# Shaping a minibinder for ribosomal protein eL27

The surface we will look at belongs to eL27, a protein of the eukaryotic large ribosomal subunit. It takes in several short strands, their neighboring loops and both ends of the chain, mixing hydrophobic side chains with charged ones.

Here is the target: MEKFLKPNKAVILLQGKYAGRKAVIVRAFDEGTRDRPYGHCLVAGISRYPKKVIRKDSAKKAGKKSRVKAFIKLVNYNHIMPTRYTLDEDLKDVVKDVVNADVLQARDKKVTARRTKARLAERFKTGKNRWFFTKLRF

And here is the starting design, a helical minibinder of 83 residues: SEEELIKRRKKRYRKIIKELKKIKKVLEKIGPEFAPDVQDLINFIKEMLKDDKVIARGLKDPEPALNQVKKMFKKSVKRALAQ

Backbone model:
Amino acid sequence: MEKFLKPNKAVILLQGKYAGRKAVIVRAFDEGTRDRPYGHCLVAGISRYPKKVIRKDSAKKAGKKSRVKAFIKLVNYNHIMPTRYTLDEDLKDVVKDVVNADVLQARDKKVTARRTKARLAERFKTGKNRWFFTKLRF
Amino acid sequence: SEEELIKRRKKRYRKIIKELKKIKKVLEKIGPEFAPDVQDLINFIKEMLKDDKVIARGLKDPEPALNQVKKMFKKSVKRALAQ
């Protein structure tokens, strides 16, 4: 399990509201938890993908295109497709002050989603991990 | 019994692997960018099958994951044919 489902591994969600969306594993629970006694993970994903930025775009246009909308969610291992891609950005900090990451309350979801949005937007602006920031065409 | 539950779930996962292999072969011809990702999913399920505790603690019904891959595959076929 460890080699496929570890922090920073990119996955595709297969079920739920965000089916077909790309996400990255923030934390994995291979042995499960009391509340979820099965393999599951906390993922941070993209709900609205940024647009391609080109050299002739103005600073204002480039900034607008670089916006990302993010989500955070607990997902069963059976509902994700692991990929060969890794995001070289440590997202552990998005949940650093959440008391119990296995039970993500509504206020914690909002805060962690905002932190995730900021981190992913920063990462997109570097031009790295372009696959992750490209919407799936199928 | 837990033994029967594990046996039944393993059988369902093996059937899913067979279907994923068929999907992978088609994707290699029409949309190859996802064939390696389907192979990673196959390998992931094979690793799950090695651990009875993971199988026993997992979801009762693994077919939703296969159904999502089939939907993704059908979209790719439709897009390729529309070009």
């Amino acid at each position: 399990m460890e080699k496929f489902l570890k922090p920073n591994k990119a996955v595709i969600l297969l079920q739920g509201k965000y089916a077909g969306r790309k996400a990255v594993i923030v934390r994995a629970f291979d042995e499960g938890t009391r509340d979820r006694p099965y393999g599951h993970c906390l993922v941070a994903g993209i709900s609205r993908y940024p647009k391609k930025v080109i050299r002739k775009d103005s600073a204002k246009k480039a900034g607008k295109k670089s916006r990302v909308k993010a989500f955070i969610k607990l997902v069963n291992y059976n509902h994700i497709m692991p990929t060969r891609y890794t995001l070289d950005e440590d997202l552990k900090d998005v949940v650093k002050d959440v008391v119990n990451a296995d039970v993500l309350q509504a206020r914690d979801k909002k805060v962690t989603a905002r932190r995730t949005k900021a981190r992913l937007a920063e990462r997109f602006k570097t031009g790295k991990n372009r696959w992750f920031f490209t919407k799936l065409r199928f | 019994s837990e033994e029967e539950l594990i046996k039944r779930r393993k059988k369902r996962y093996r059937k899913i692997i067979k279907e994923l292999k068929k999907i992978k072969k088609v994707l290699e011809k029409i949309g190859p960018e996802f064939a390696p990702d389907v192979q990673d999913l196959i390998n992931f399920i094979k690793e799950m099958l090695k651990d009875d505790k993971v199988i026993a603690r997992g979801l009762k019904d693994p077919e939703p994951a296969l159904n999502q891959v089939k939907k993704m595959f059908k979209k790719s076929v439709k897009r390729a044919l529309a070009q």

All structures and binding outcomes here were computed, not measured. Each design was made from the best one so far, the incumbent, and compared with it. Edits always refer to the binder.

## Tyr13Lys and Met48Asn

Tyr13, in helix 1, hydrogen-bonded to the target's Asn78, while Met48, in helix 2, rested on the target's Met1. The predicted verdict on this pair was destabilizing for binding. The binder could no longer be placed reliably, perhaps through losing either contact, and the start remained the incumbent.

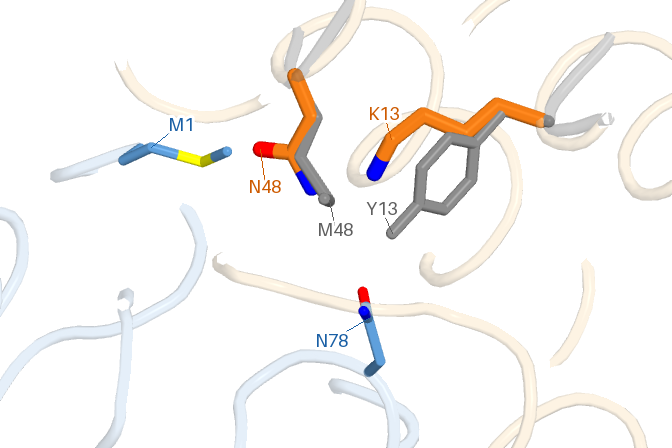
Met48Asn and Tyr13Lys are laid onto the earlier pose, with old side chains gray, new ones orange, and target residues Met1 and Asn78 blue. The close-ups each come from a single predicted structure, whose polar contacts are dashed; the discussion ignores those that don't recur across predictions.

## Phe44Leu and Met48Arg

Phe44, in helix 2, nestled among the target's Met1, Phe4, Leu5 and Pro82, a turn from the binder's Met48. The computed effect of editing both was unfavorable. No trustworthy arrangement emerged; shrinking a ring and adding a charge may both have suited this hydrophobic patch poorly.

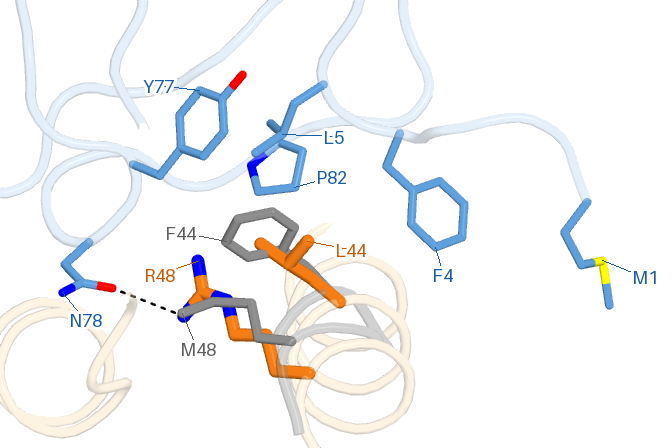
Phe44Leu and Met48Arg appear with the target's Met1, Phe4, Leu5 and Pro82.

## Arg57Glu and Met72Lys

Arg57, in helix 3, leaned on the target's Tyr38, and Met72, in helix 4, on the target's Ile12 and Phe138. In the prediction, these edits seemed to hurt. The binder's position became uncertain, and either the reversed charge or the lysine among nonpolar groups could have been responsible.

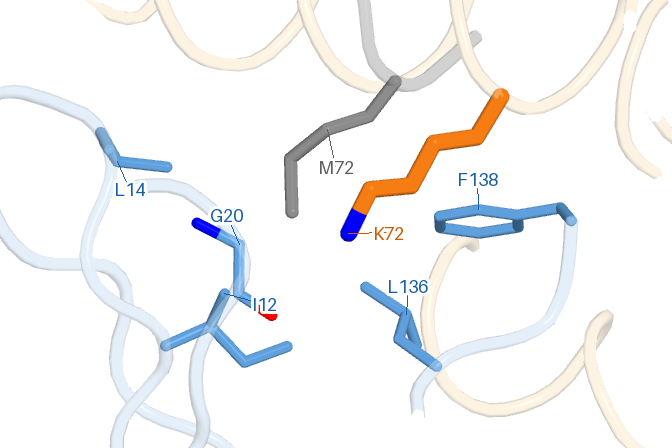
Met72Lys is shown near the target's Ile12, Leu136 and Phe138.

## Ala65Thr and Arg79Glu

In helix 4, Ala65 grazed the target's Leu14 and Asn78, while Arg79 lay against the target's Arg137 and hydrogen-bonded to its backbone. With both edits introduced, we saw looser predicted binding. The new contacts were unresolved, but glutamate cannot donate arginine's hydrogen bonds, which may have contributed.

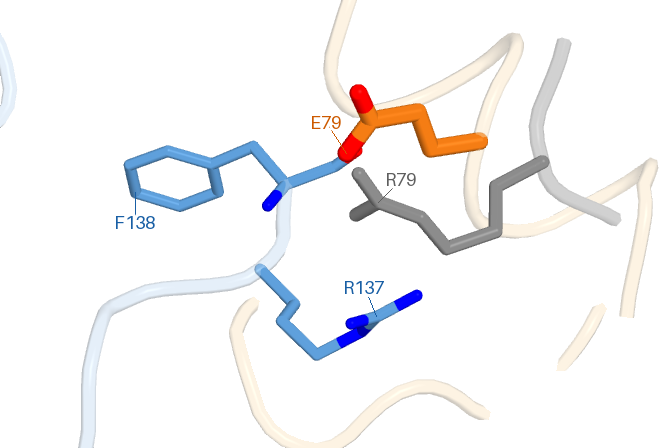
Arg79Glu is shown beside the target's Arg137 and Phe138.

## Pro36Asp

Pro36, early in helix 2, touched the target's Arg84. Aspartate here yielded a binder expected to be looser. Although an acid might have paired with that arginine, no dependable complex appeared, so proline's shape or rigidity may have mattered more.

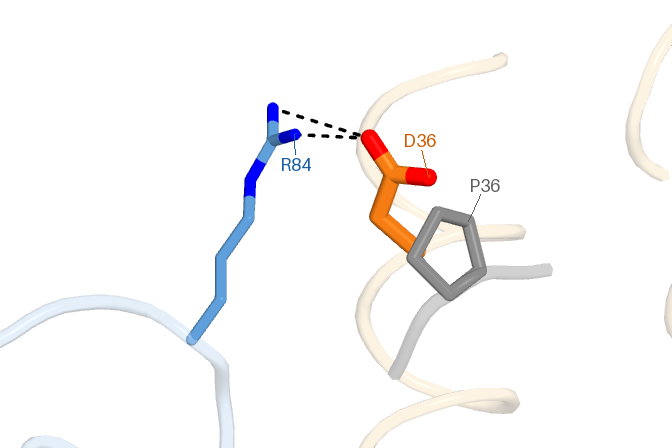
Pro36Asp is drawn with the target's Arg84.

## Phe44Leu

This design changed only Phe44, the ring amid the target's Met1, Phe4, Leu5 and Pro82. The modelled verdict was destabilizing, and the binder found no convincing placement. Leucine is hydrophobic too, so the patch probably needed the ring's size or flat face.

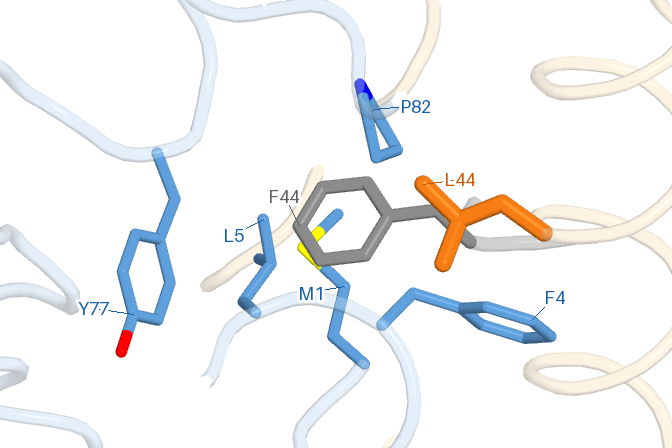
Phe44Leu appears among the target's Met1, Phe4, Leu5, Tyr77 and Pro82.

## Asn43Ser and Met72Glu

Asn43, in helix 2, met the target's Phe4, and Met72 met the target's Ile12 and Phe138. The predicted effect was unfavorable, with no reliable structure to inspect. Both charges had now fared poorly at binder position 72, suggesting a nonpolar preference, though neither was tried alone.

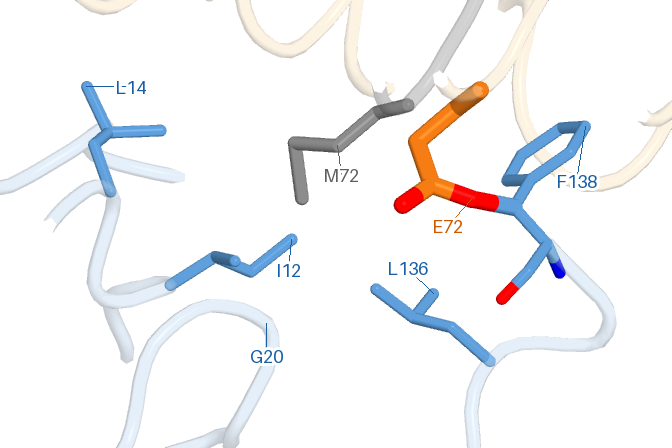
Met72Glu is drawn near the target's Ile12, Leu14 and Phe138.

## Glu47Thr and Ala65Thr

Glu47, in helix 2, lay along the target's Phe4, while Ala65 brushed the target's Leu14 and Asn78. The two threonines seemed to hurt modelled binding. The docking was doubtful; one possible reason is that threonine, branching close to the backbone, suits helices poorly.

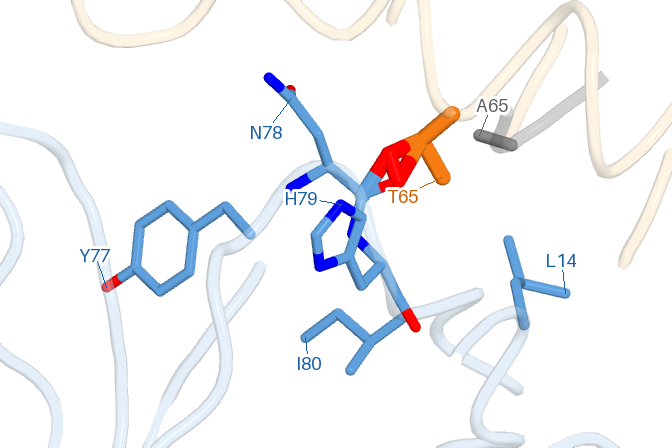
Ala65Thr is shown with the target's Leu14, Asn78 and Ile80.

## Met48Leu and Arg57Gln

Met48 touched the target's Met1, and Arg57 the target's Tyr38. Introducing leucine and glutamine gave looser computed binding. Without a credible complex, we can only suspect that the shorter side chains lacked reach.

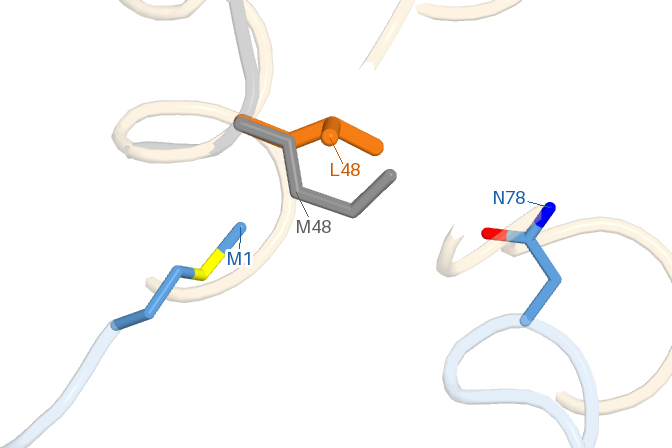
Met48Leu is laid onto the earlier pose beside the target's Met1 and Asn78.

## Arg57Gln and Arg79Lys

Here the two arginines contacting the target's Tyr38 and Arg137 were replaced together. The pair yielded a binder predicted to hold more loosely, in no well-defined position. Lysine kept the charge at binder position 79, so the cost may have come from its different shape or from Arg57Gln.

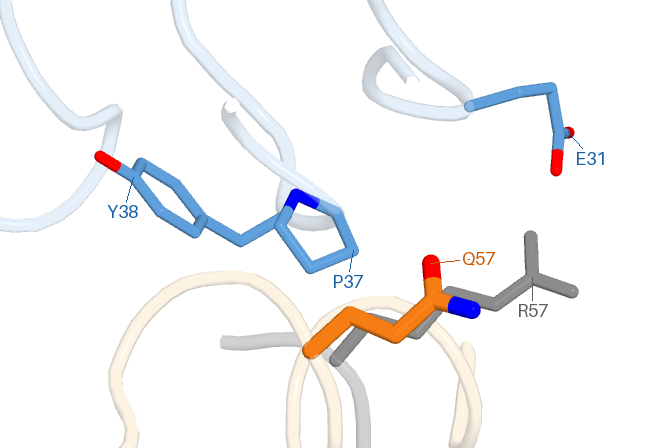
Arg57Gln is laid onto the earlier pose near the target's Glu31, Pro37 and Tyr38.

## Phe44Leu and Lys75Ile

Phe44 sat in the patch around the target's Phe4, and Lys75, in helix 4, rested on the target's Phe138. The computed verdict was destabilizing, with the binding geometry unsettled. Phe44Leu had hurt by itself and could explain this, leaving isoleucine's effect unknown. The start was still the incumbent.

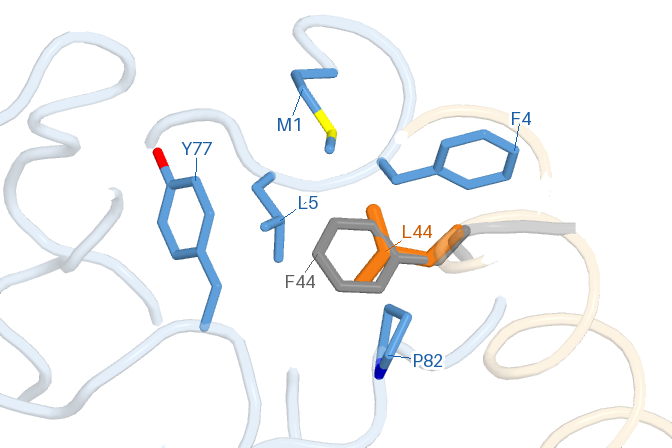
Phe44Leu is laid onto the earlier pose among the target's Met1, Phe4, Leu5 and Pro82.

## Gly31Asn and Gln68Phe

Gly31, in a loop, had no lasting contact, while Gln68, in helix 4, touched the target's Leu14. The predicted effect on binding was strongly favorable, and this design became the incumbent.

Phe68 settled against the target's Ile12, Leu14, Gly20, Met81, Leu136 and Phe138, whereas Asn31 only skimmed that last residue. The binder's Arg57 and Arg79 gained hydrogen bonds to the target backbone at Glu31 and Phe138, while its Val69 and Met72 lost the target's Leu14 and Ile12, respectively. A ring filling a hydrophobic hollow is a plausible explanation, although neither edit was tested separately.

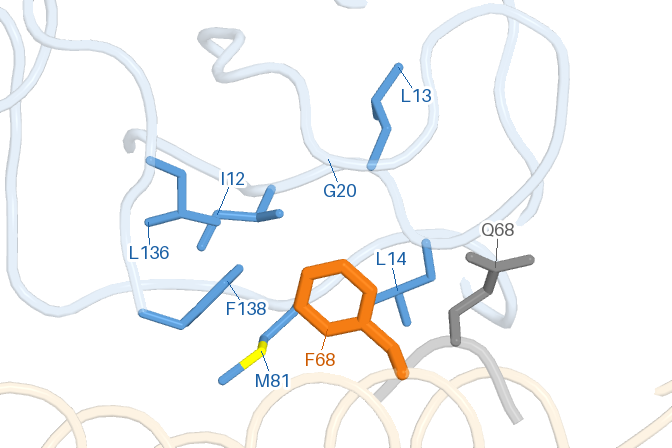
Gln68Phe appears among the target's Ile12, Leu14, Gly20, Met81, Leu136 and Phe138.

## Glu3Lys and Ile17Val

Glu3 and Ile17, both in helix 1, made no consistent contact with the target. Editing them seemed to do essentially nothing to predicted binding, and the incumbent stayed. The new residues did not engage the target either, which probably explains why.

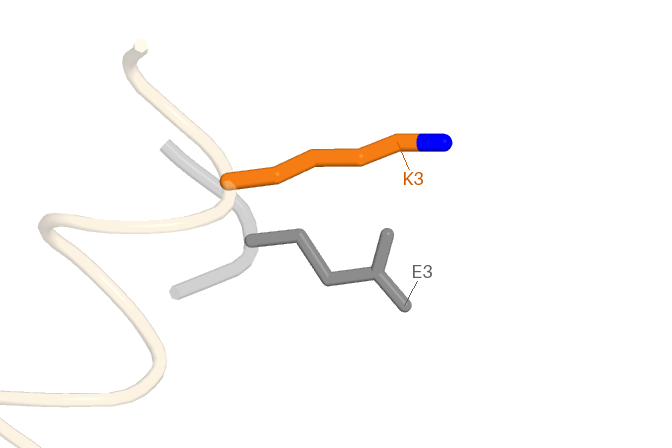
Glu3Lys is shown with no target residue close enough to draw.

## Asn43Glu and Pro64Asn

Asn43 touched the target's Phe4, and Pro64, in helix 4, sat against the target's Gln15 and His79. With both edits introduced, we saw much tighter predicted binding, and both were carried forward.

Asn64 hydrogen-bonded to the backbone of the target's Asn78, while Glu43 kept no regular contact. The binder's Asp37, Asp40 and Lys60 gained packing against the target's Trp131, Arg84 and Tyr77, respectively, though some contacts lapsed, including Phe68's with the target's Met81. The new hydrogen bond and surrounding adjustments may have helped, but the credit belongs to the pair.

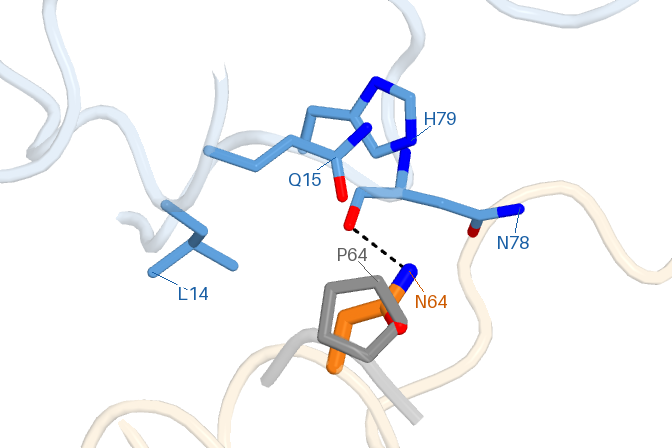
Pro64Asn is drawn with the target's Leu14, Gln15, Asn78 and His79.

## Phe34Tyr and Ala65Tyr

Phe34, in helix 2, pressed against the target's Met81 and Leu136, and Ala65 just reached the target's Leu14. The two tyrosines yielded a binder modelled as looser, and they were dropped.

The binder shifted. Tyr34 now met the target's Arg84, while Tyr65 contacted the target's Leu14 and Met81 and hydrogen-bonded to its Ile80 backbone. New salt bridges formed, but the binder's Asp37 lost the target's Trp131, and Asp40 lost the target's Arg84. The added bulk may have displaced a better overall fit.

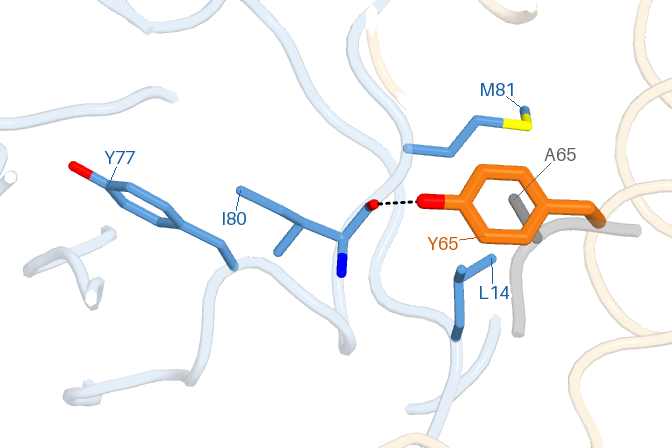
Ala65Tyr appears beside the target's Leu14, Tyr77, Ile80 and Met81.

## Arg9Lys

Arg9, in helix 1, had no persistent partner on the target. The predicted verdict was about neutral, and the edit was not kept. Lys9 likewise made no lasting contact, and the few packing changes elsewhere apparently mattered little overall.

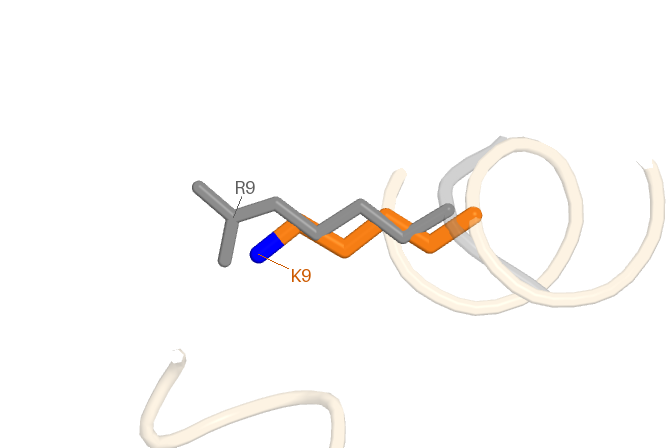
Arg9Lys is shown without any target residue near enough to include.

## Lys60Glu and Ala65Met

Lys60, in a loop, lay against the target's Met1 and Tyr77 and hydrogen-bonded to the target backbone at Tyr77 and Ile80. Ala65 lightly touched the target's Leu14. The computed effect of this pair was unfavorable, so the incumbent stood.

Met65 reached the target's Leu14 and Asn78, but Glu60 held no contact, and the backbone of the binder's Asp61 lost its hydrogen bond to the target's Asn78. Releasing this loop probably outweighed the contacts gained elsewhere.

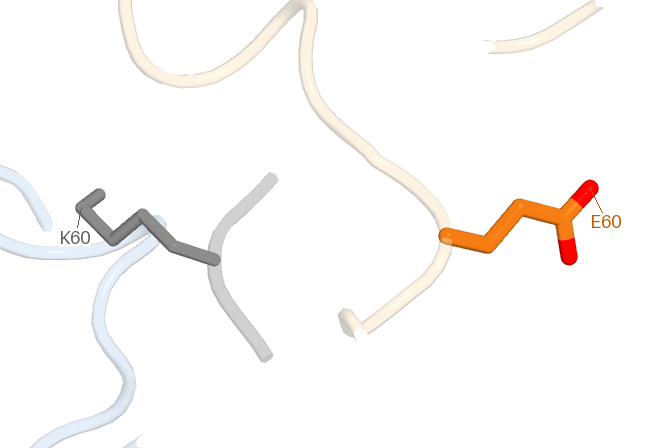
Lys60Glu is shown with the old binder laid onto the new pose and no target residue close enough to draw.

## Lys60Tyr

This design changed only Lys60, with its contacts to the target's Met1, Tyr77 and Ile80. The edit seemed to help predicted binding, and it joined the incumbent.

Tyr60 lay against the target's Tyr77, Asn78 and Pro82 and kept a hydrogen bond to its Ile80 backbone. The binder's Leu41 and Met48 gained the target's Pro82 and Phe4, and Asp51 formed a salt bridge with the target's Lys3, although Asp40 lost its hydrogen bond to the target's Arg84 backbone. Tyrosine probably suited this spot by combining a broad ring with a hydrogen-bond donor, both of which glutamate lacked.

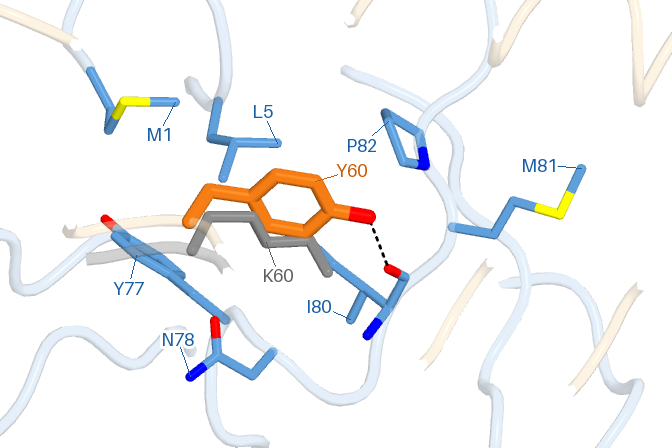
Lys60Tyr appears with the target's Tyr77, Asn78, Ile80 and Pro82.

## Gly31Asn, Asn43Glu, Lys60Tyr, Pro64Asn and Gln68Phe together

The best design carried these five edits and was predicted to bind far better than the start, with a confidently modelled interface.

Here is its sequence: SEEELIKRRKKRYRKIIKELKKIKKVLEKINPEFAPDVQDLIEFIKEMLKDDKVIARGLYDPENALNFVKKMFKKSVKRALAQ

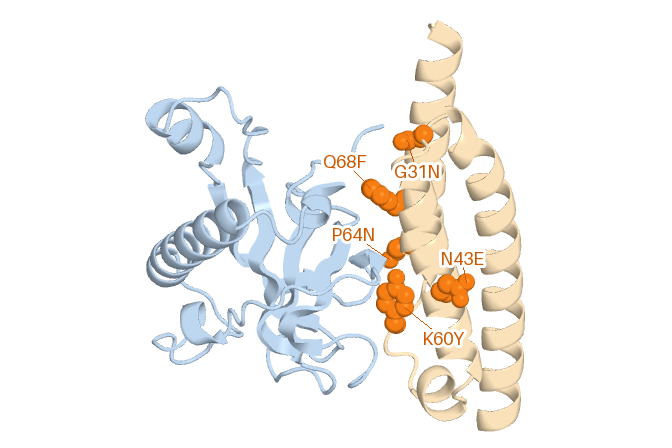
The whole complex shows the target in pale blue, the binder in pale orange, and side chains differing from the start as orange spheres.

So what did this target want? The predictions favored aromatic side chains at three binder positions: Phe44 against the target's Met1, Phe4, Leu5 and Pro82; Tyr60 beside the target's Tyr77 and Pro82; and Phe68 among the target's Ile12, Leu14, Gly20 and Leu136. Single edits supported the first two, while the third arrived with Asn31.

Around these rings, the favored design bonded to the target backbone, with Asn31, Tyr60 and Asn64 reaching the target's Arg137, Ile80 and Asn78. The binder's Phe34, Leu41, Met48 and Met72 added nonpolar packing, and its Asp40, Asp51 and Arg57 paired with the target's Arg84, Lys3 and Glu31.

The predictions argued against leucine at binder position 44 and aspartate at 36. More tentatively, since those edits came in pairs, they disfavored charge at 72, acid at 60, larger residues at 65, and replacing Met48, Arg57 or Arg79.